User: Arginine stands out at this site on the DUF2218 domain-containing protein from Actinomycetes, recurring across its helices and in a loop. How do mutations change a nanobody's fit there?

Target: MTNTATATVATTAAPRYAKQLASHLGRRSEIKEIGEDIAIVLTVGECRLHSTPEALELTATADTEEDLKTVTRVVGSHLERFGQRNELAVDWNY

Starting nanobody: EVQLVESGGGLVQPGGSLRLSCTASGMTLRDYFVGWYRQAPGNQRELAATIDSIGFTDYADSVKGRFTISRDKNTVYLQMNSLKPEDTAVYYCHLTDTTVTGDLIDYWGQGTQVTVSS

Computed backbone of the complex, before any changes:
């Protein structure tokens, strides 16, 4: 059974943050383009990024709850650092 | 072990300029989030400038237009122009990232003193 967590991050700069995440994490991870979405493929799971004009929507998946927490920590912390000046917070719904 | 070493602080008159440098032993700074923080006596440490892993910069409103953060592969700089007495503080270099396995990287330098006084 796949474990899933989601977050919706309110921002008008979603494409920029998605590009920042993909560029930084893509140095050590596979990046897939799926239509207009980006998937970041980590060793323990993946996170799909969907940009809208008002939000960046995140969907994290992994085979175990422990791995899911790793995916959400990696992606969430990077996004919060990129958005530090705007005080972005990533609140995951498990 | 990773060490961050700041240099370039000193005493300068109002309106003057200084350039701070931050170098790391044991790793490159280019791939990390790097920030310059400052702390005046009796105050909380506050963020002055950041440069992220892909080169985007950001600044506190109090220094915008006067300070410029930049980097090469092993050194991050803070160019400080039009210095004011209010800029007097210890300036710290901060390096951070989260690895793909979720481990926090979080290093602080020892700080360098900047004093703006006539």
């Amino acid at each position: 059974m796949t474990n899933t967590a989601t977050a919706t991050v309110a921002t008008t700069a979603a494409p920029r943050y998605a590009k920042q995440l993909a560029s930084h994490l893509g140095r050590r991870s596979e990046i897939k383009e799926i239509g207009e979405d980006i998937a970041i493929v980590l060793t323990v799971g993946e996170c799909r990024l969907h940009s809208t004009p008002e939000a960046l929507e995140l969907t994290a998946t992994a085979d175990t709850e422990e791995d899911l927490k790793t995916v959400t920590r990696v992606v969430g912390s990077h996004l919060e650092r990129f958005g530090q000046r705007n005080e972005l917070a990533v609140d995951w719904n498990y | 072990e990773v060490q961050l070493v700041e240099s370039g602080g000193g005493l300068v008159q109002p309106g003057g300029s200084l350039r701070l440098s931050c170098t790391a032993s044991g790793m490159t700074l280019r791939d990390y989030f790097v920030g310059w923080y400052r702390q005046a006596p009796g105050n909380q440490r506050e963020l002055a400038a950041t440069i992220d892993s892909i080169g985007f910069t950001d600044y506190a409103d109090s220094v915008k237009g006067r300070f410029t953060i930049s980097r090469d592969k092993n050194t991050v700089y803070l160019q400080m122009n039009s210095l004011k007495p209010e800029d007097t503080a210890v300036y710290y270099c901060h390096l951070t990232d989260t690895t793909v396995t979720g481990d926090l990287i979080d290093y602080w330098g020892q700080g360098t003193q900047v004093t703006v006084s006539s």

Model: Every structure and outcome here comes from computation, with nothing measured in an assay. Numbering runs sequentially along each chain, without an antibody scheme. All mutations are in the nanobody, and each mutant is compared with the parent sequence, the best design so far.

User: What does T98D do in CDR3?

Model: The mutant is predicted to bind more weakly. T98 rests against the target's V74 and hydrogen-bonds to S77 and R81. Aspartate might seem to suit an arginine, but no reliable pose emerges, perhaps because the charge sits poorly beside valine.

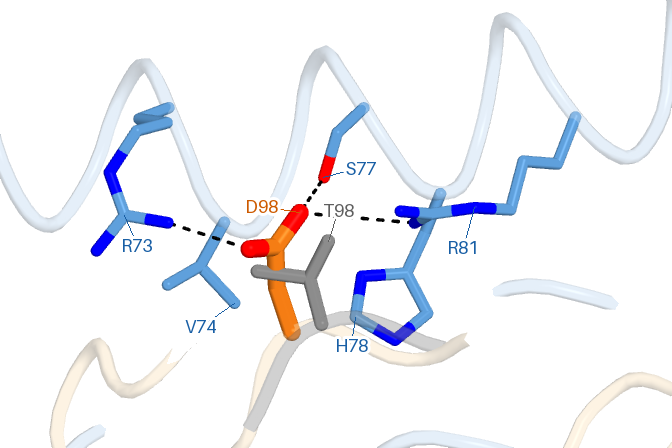
T98D near target R73, V74, S77, H78 and R81, with the old side chain gray, the new one orange and target residues blue. Dashes in these pictures mark polar contacts in a single prediction; a bond that most other predictions lack is treated as absent in the text.

User: And F56M/D97N?

Model: Predicted binding is weaker. F56 in CDR2 lies against target Q20, while D97 in CDR3 hydrogen-bonds to H24 and H78 and forms a salt bridge with R28. The mutant's placement is uncertain, and losing either the ring or the charge could be responsible.

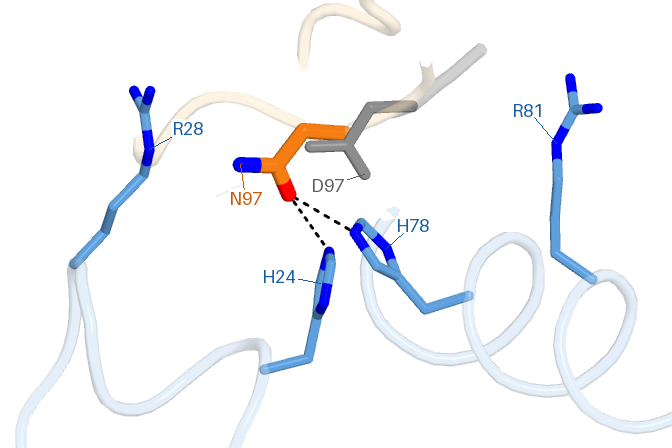
D97N with target H24, R28, H78 and R81.

User: What about G102W in CDR3?

Model: The predicted effect is positive. Glycine offers only a backbone hydrogen bond to target R73, whereas tryptophan spreads over R28, S29, L42 and V74, plausibly burying nonpolar surface.

The pose also shifts. Nanobody D31 replaces S53 in making a backbone hydrogen bond to target R27, L47 reaches target R85, D52 moves from target F82 to Q20, and F33 leaves target H78. This mutant becomes the parent sequence.

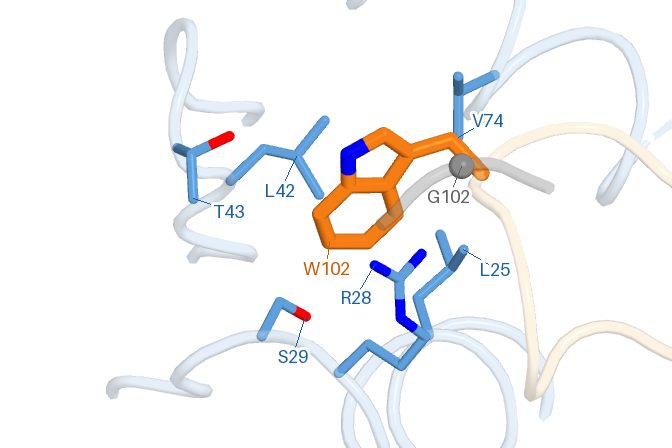
G102W with target R28, S29, L42 and V74, the old nanobody overlaid on the new pose.

User: How does T98D fare on this background?

Model: It is predicted to bind much worse. T98 now leans on target H78, and with aspartate the model cannot settle on an arrangement. A small neutral side chain seems preferable in both settings.

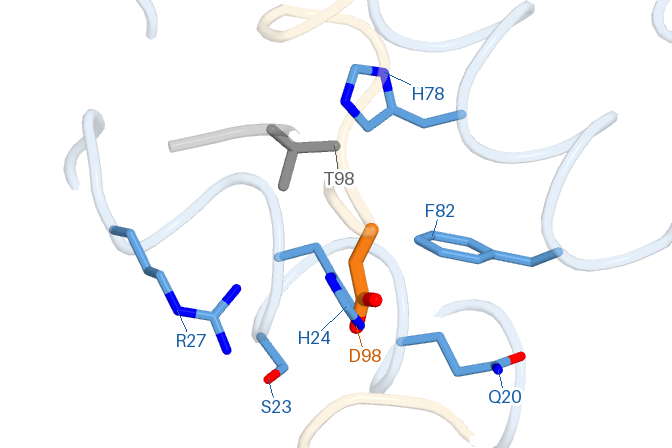
T98D overlaid on the parent's pose, with target H24, R27, H78 and F82.

User: What happens with T101V/L104Y, both in CDR3?

Model: The predicted effect is strongly negative, with no dependable pose. T101 only grazes target R28, while L104 nestles against S77, H78 and R81. Tyrosine may crowd that spot, though the pair leaves the cause open.

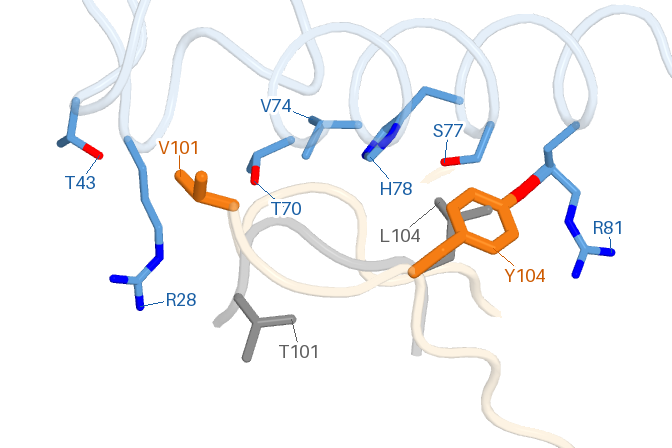
T101V/L104Y with target R28, V74, S77, H78 and R81.

User: And F33L in CDR1?

Model: Predicted binding is essentially unchanged. Leucine covers target R81 and F82 as phenylalanine does, suggesting that aromaticity is optional here. The contacts from nanobody D31 to target R27 and from L47 to target R85 disappear without evident cost. The parent sequence keeps F33.

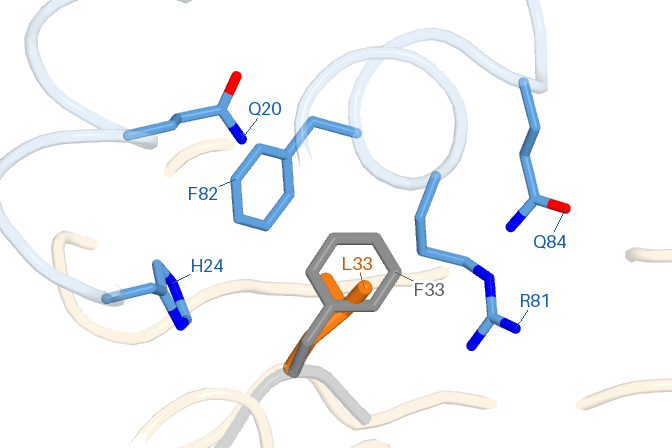
F33L with target H24, R81, F82 and Q84.

User: What does L104D do?

Model: This mutant is predicted to bind far more weakly, and its position on the target is unresolved. Leucine's packing against target S77, H78 and R81 is probably worth more than a negative charge near the arginine.

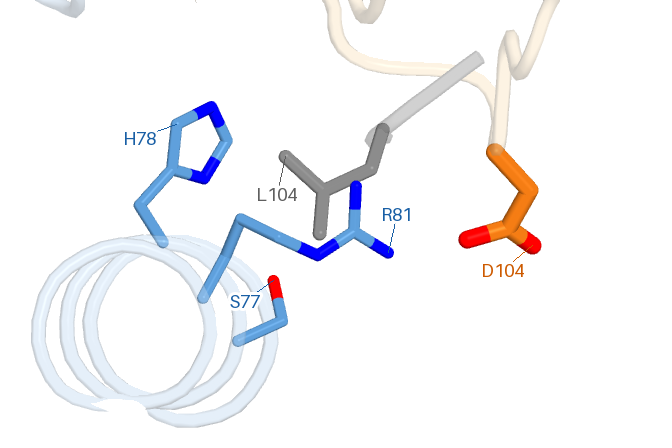
L104D overlaid on the parent's pose, with target S77, H78 and R81.

User: How about D52P in CDR2?

Model: Predicted binding is much weaker. D52 touches and hydrogen-bonds to target Q20. Proline's side chain cannot make that bond and may distort the loop, and no trustworthy complex results.

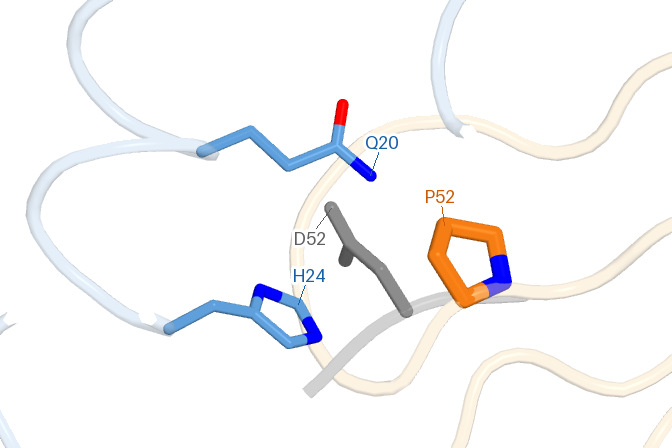
D52P with target Q20 and H24.

User: And T98R?

Model: The predicted effect is strongly negative, leaving the pose in doubt. Arginine replaces threonine's compact contact with target H78 with a long cation near an already positive surface. Since aspartate also fares poorly, either charge seems unwelcome.

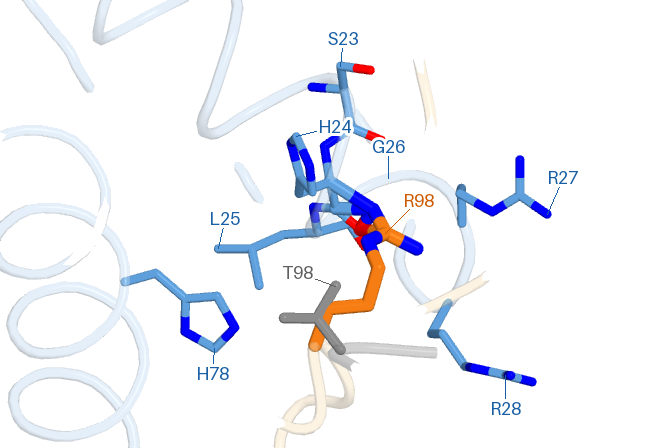
T98R with target H24, R27, R28 and H78.

User: What comes of D103A/D106Y in CDR3?

Model: The pair is predicted to bind worse. Salt bridges from D103 to target R73 and from D106 to target R81 give way to glancing contacts. Nanobody Y37 and H94 gain hydrogen bonds to R81, and T98 gains one to target H24, but W102 loses target R28 and S29, and D31 loses R27. The new bonds apparently fall short of compensating, though neither mutation can be singled out.

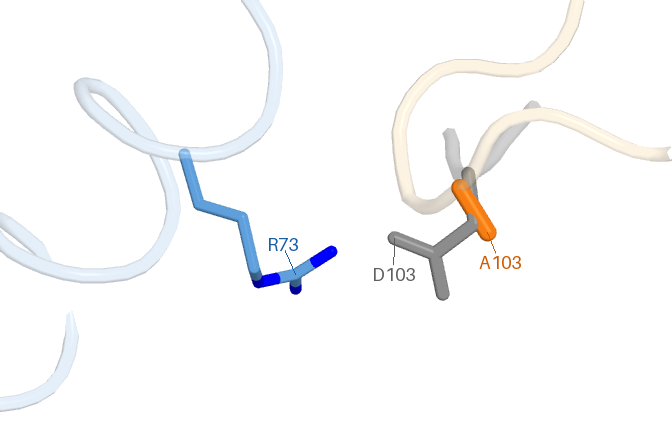
D103A with target R73.

User: And S53A/F56Y in CDR2?

Model: Predicted binding is far weaker, without a convincing pose. In the parent sequence, S53 hydrogen-bonds to target S23 and H24, and F56 lies along R16, K19 and Q20. Removing one hydroxyl or adding the other could each be disruptive.

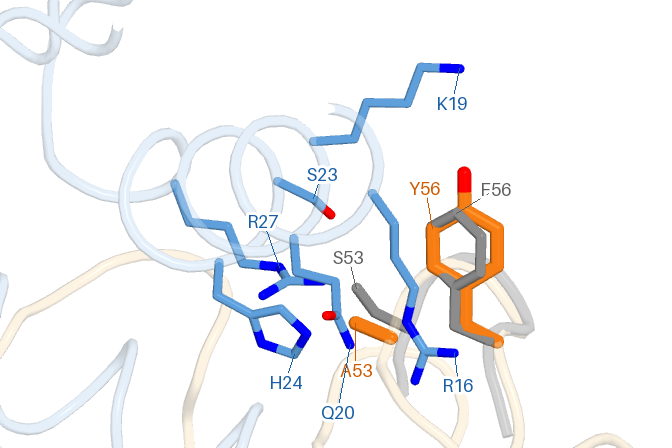
S53A/F56Y overlaid on the parent's pose, with target R16, K19, Q20, S23 and H24.

User: What about I54T/D103E?

Model: The mutant is predicted to bind more tightly and becomes the parent sequence. In CDR2, T54 keeps isoleucine's contact with target K19 but loses Q20, while E103 preserves the salt bridge to target R73. The contacts don't explain the gain, and it could come from either mutation.

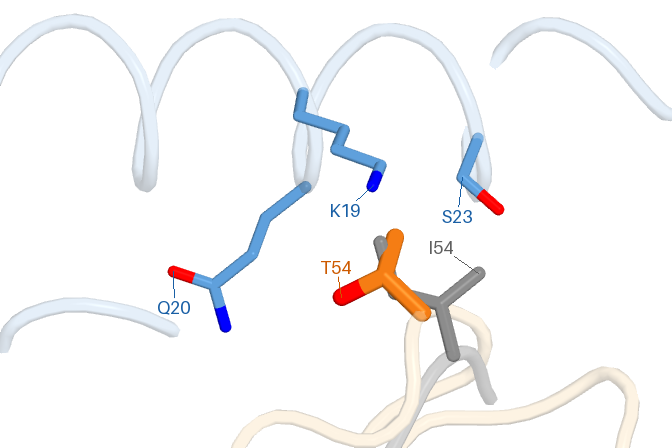
I54T with target K19, Q20 and S23.

User: How does L104W do?

Model: It is predicted to bind much worse. Tryptophan keeps target H78 and R81, leaves S77 and reaches H24 and F82. Nanobody W102 gains target L25, but F33 loses R81 and framework Y37 loses its hydrogen bond to target Q84. The large ring may displace its neighbours, and leucine looks the best fit among the residues tried.

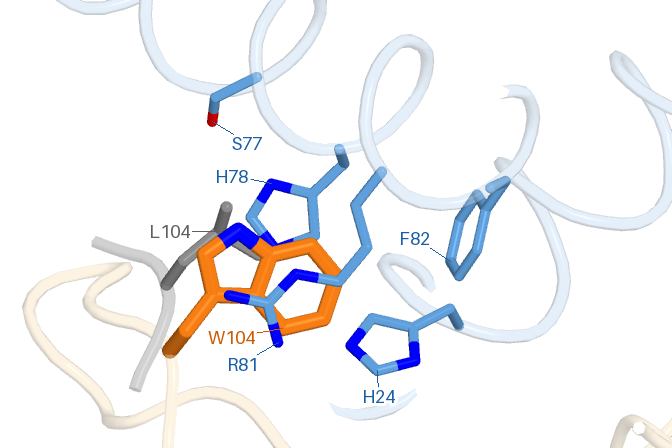
L104W with target H24, S77, H78, R81 and F82.

User: And S53R?

Model: Predicted binding is stronger. Arginine retains serine's hydrogen bond to target S23, packs along S23, H24 and R27, and adds a backbone hydrogen bond to H24. Nanobody D52 also gains packing on H24, T54 reaches target Q20, and V100 makes a backbone hydrogen bond to target R28. These additions seem to outweigh the like charge of nearby R27. R53 joins the parent sequence.

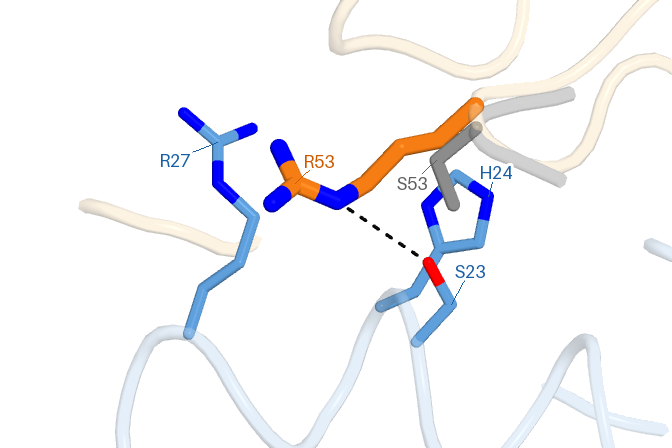
S53R with target S23, H24 and R27.

User: What does F56Y do alone?

Model: The predicted effect is strongly negative. Tyrosine hydrogen-bonds to target R16 and still packs on it, but gives up K19 and Q20. Nanobody D58 gains a salt bridge to target R85 and T98 a hydrogen bond to H78, while L47 loses R85 and D52 loses target H24. Phenylalanine's broader contact probably matters more than the added polar bonds.

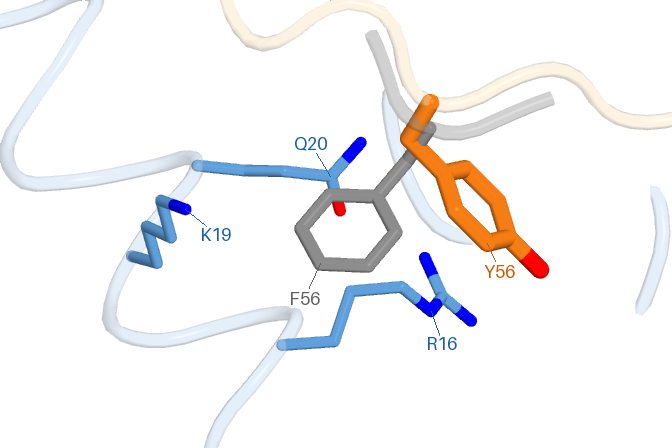
F56Y with target R16, K19 and Q20.

User: And T98D with R53 in place?

Model: It is predicted to bind far more weakly. T98 still sits against target H78, and aspartate again leaves the docking uncertain, suggesting that the preference holds across backgrounds.

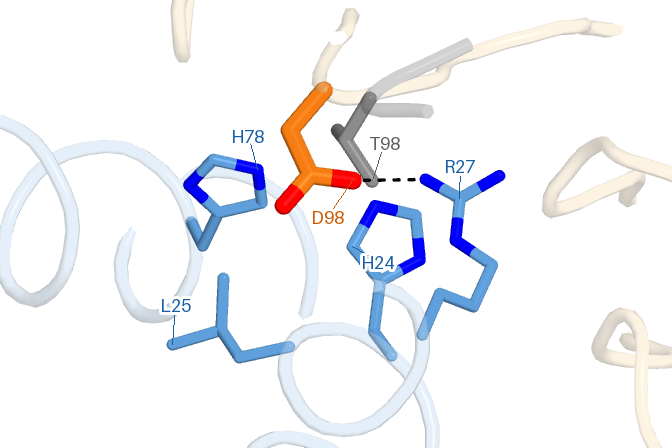
T98D with target H24, L25, R27 and H78.

User: What about W102I?

Model: Predicted binding is much weaker, and no clear pose forms. Isoleucine is hydrophobic too, but probably too small to span target R28, S29, L42 and V74 as tryptophan does.

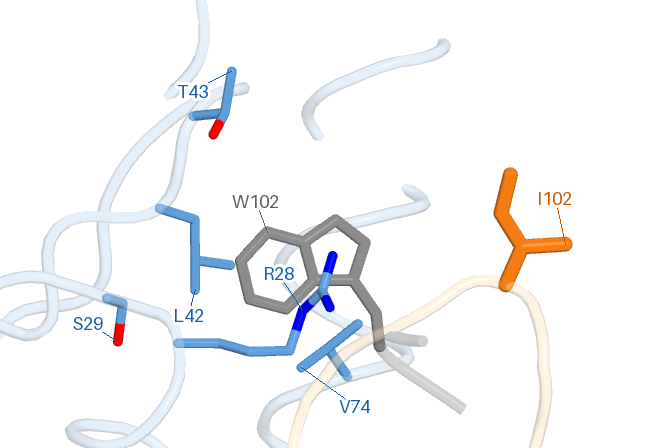
W102I overlaid on the parent's pose, with target R28, S29, L42 and V74.

User: Which design comes out best overall?

Model: The one carrying S53R/I54T/G102W/D103E. It is predicted to bind far better than the starting nanobody, with a confidently modelled interface.

Final nanobody: EVQLVESGGGLVQPGGSLRLSCTASGMTLRDYFVGWYRQAPGNQRELAATIDRTGFTDYADSVKGRFTISRDKNTVYLQMNSLKPEDTAVYYCHLTDTTVTWELIDYWGQGTQVTVSS

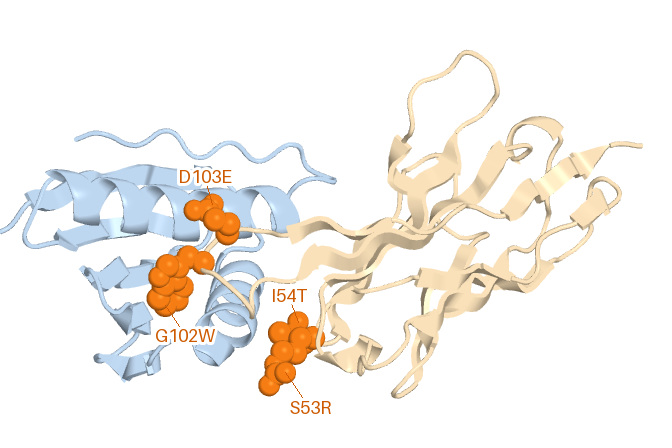
The final complex, with the target pale blue, the nanobody pale orange and side chains that differ from the start as orange spheres.

User: So what does this target want from a binder?

Model: The predictions favor well-fitted packing surrounded by acidic partners for the target's arginines. In CDR3, that means the broad ring of W102 over target R28, S29, L42 and V74, a medium-sized hydrophobic L104 against S77, H78 and R81, and a small neutral T98 beside H78. In CDR2, they favor F56 along target R16, K19 and Q20, the long R53 across S23, H24 and R27, and a hydrogen-bonding D52 at Q20 and H24. Nanobody position 33 accepts phenylalanine or leucine.

Nanobody D58, D61, E103 and D106 pair with target R16, R85, R73 and R81 respectively, though their individual contributions are untested. A positive surface does not reward acids everywhere, however. The predictions argue against charge at nanobody position 98, aspartate or tryptophan at 104, proline at 52, tyrosine at 56, a smaller residue at 102, and removing the acids at 103 and 106 together.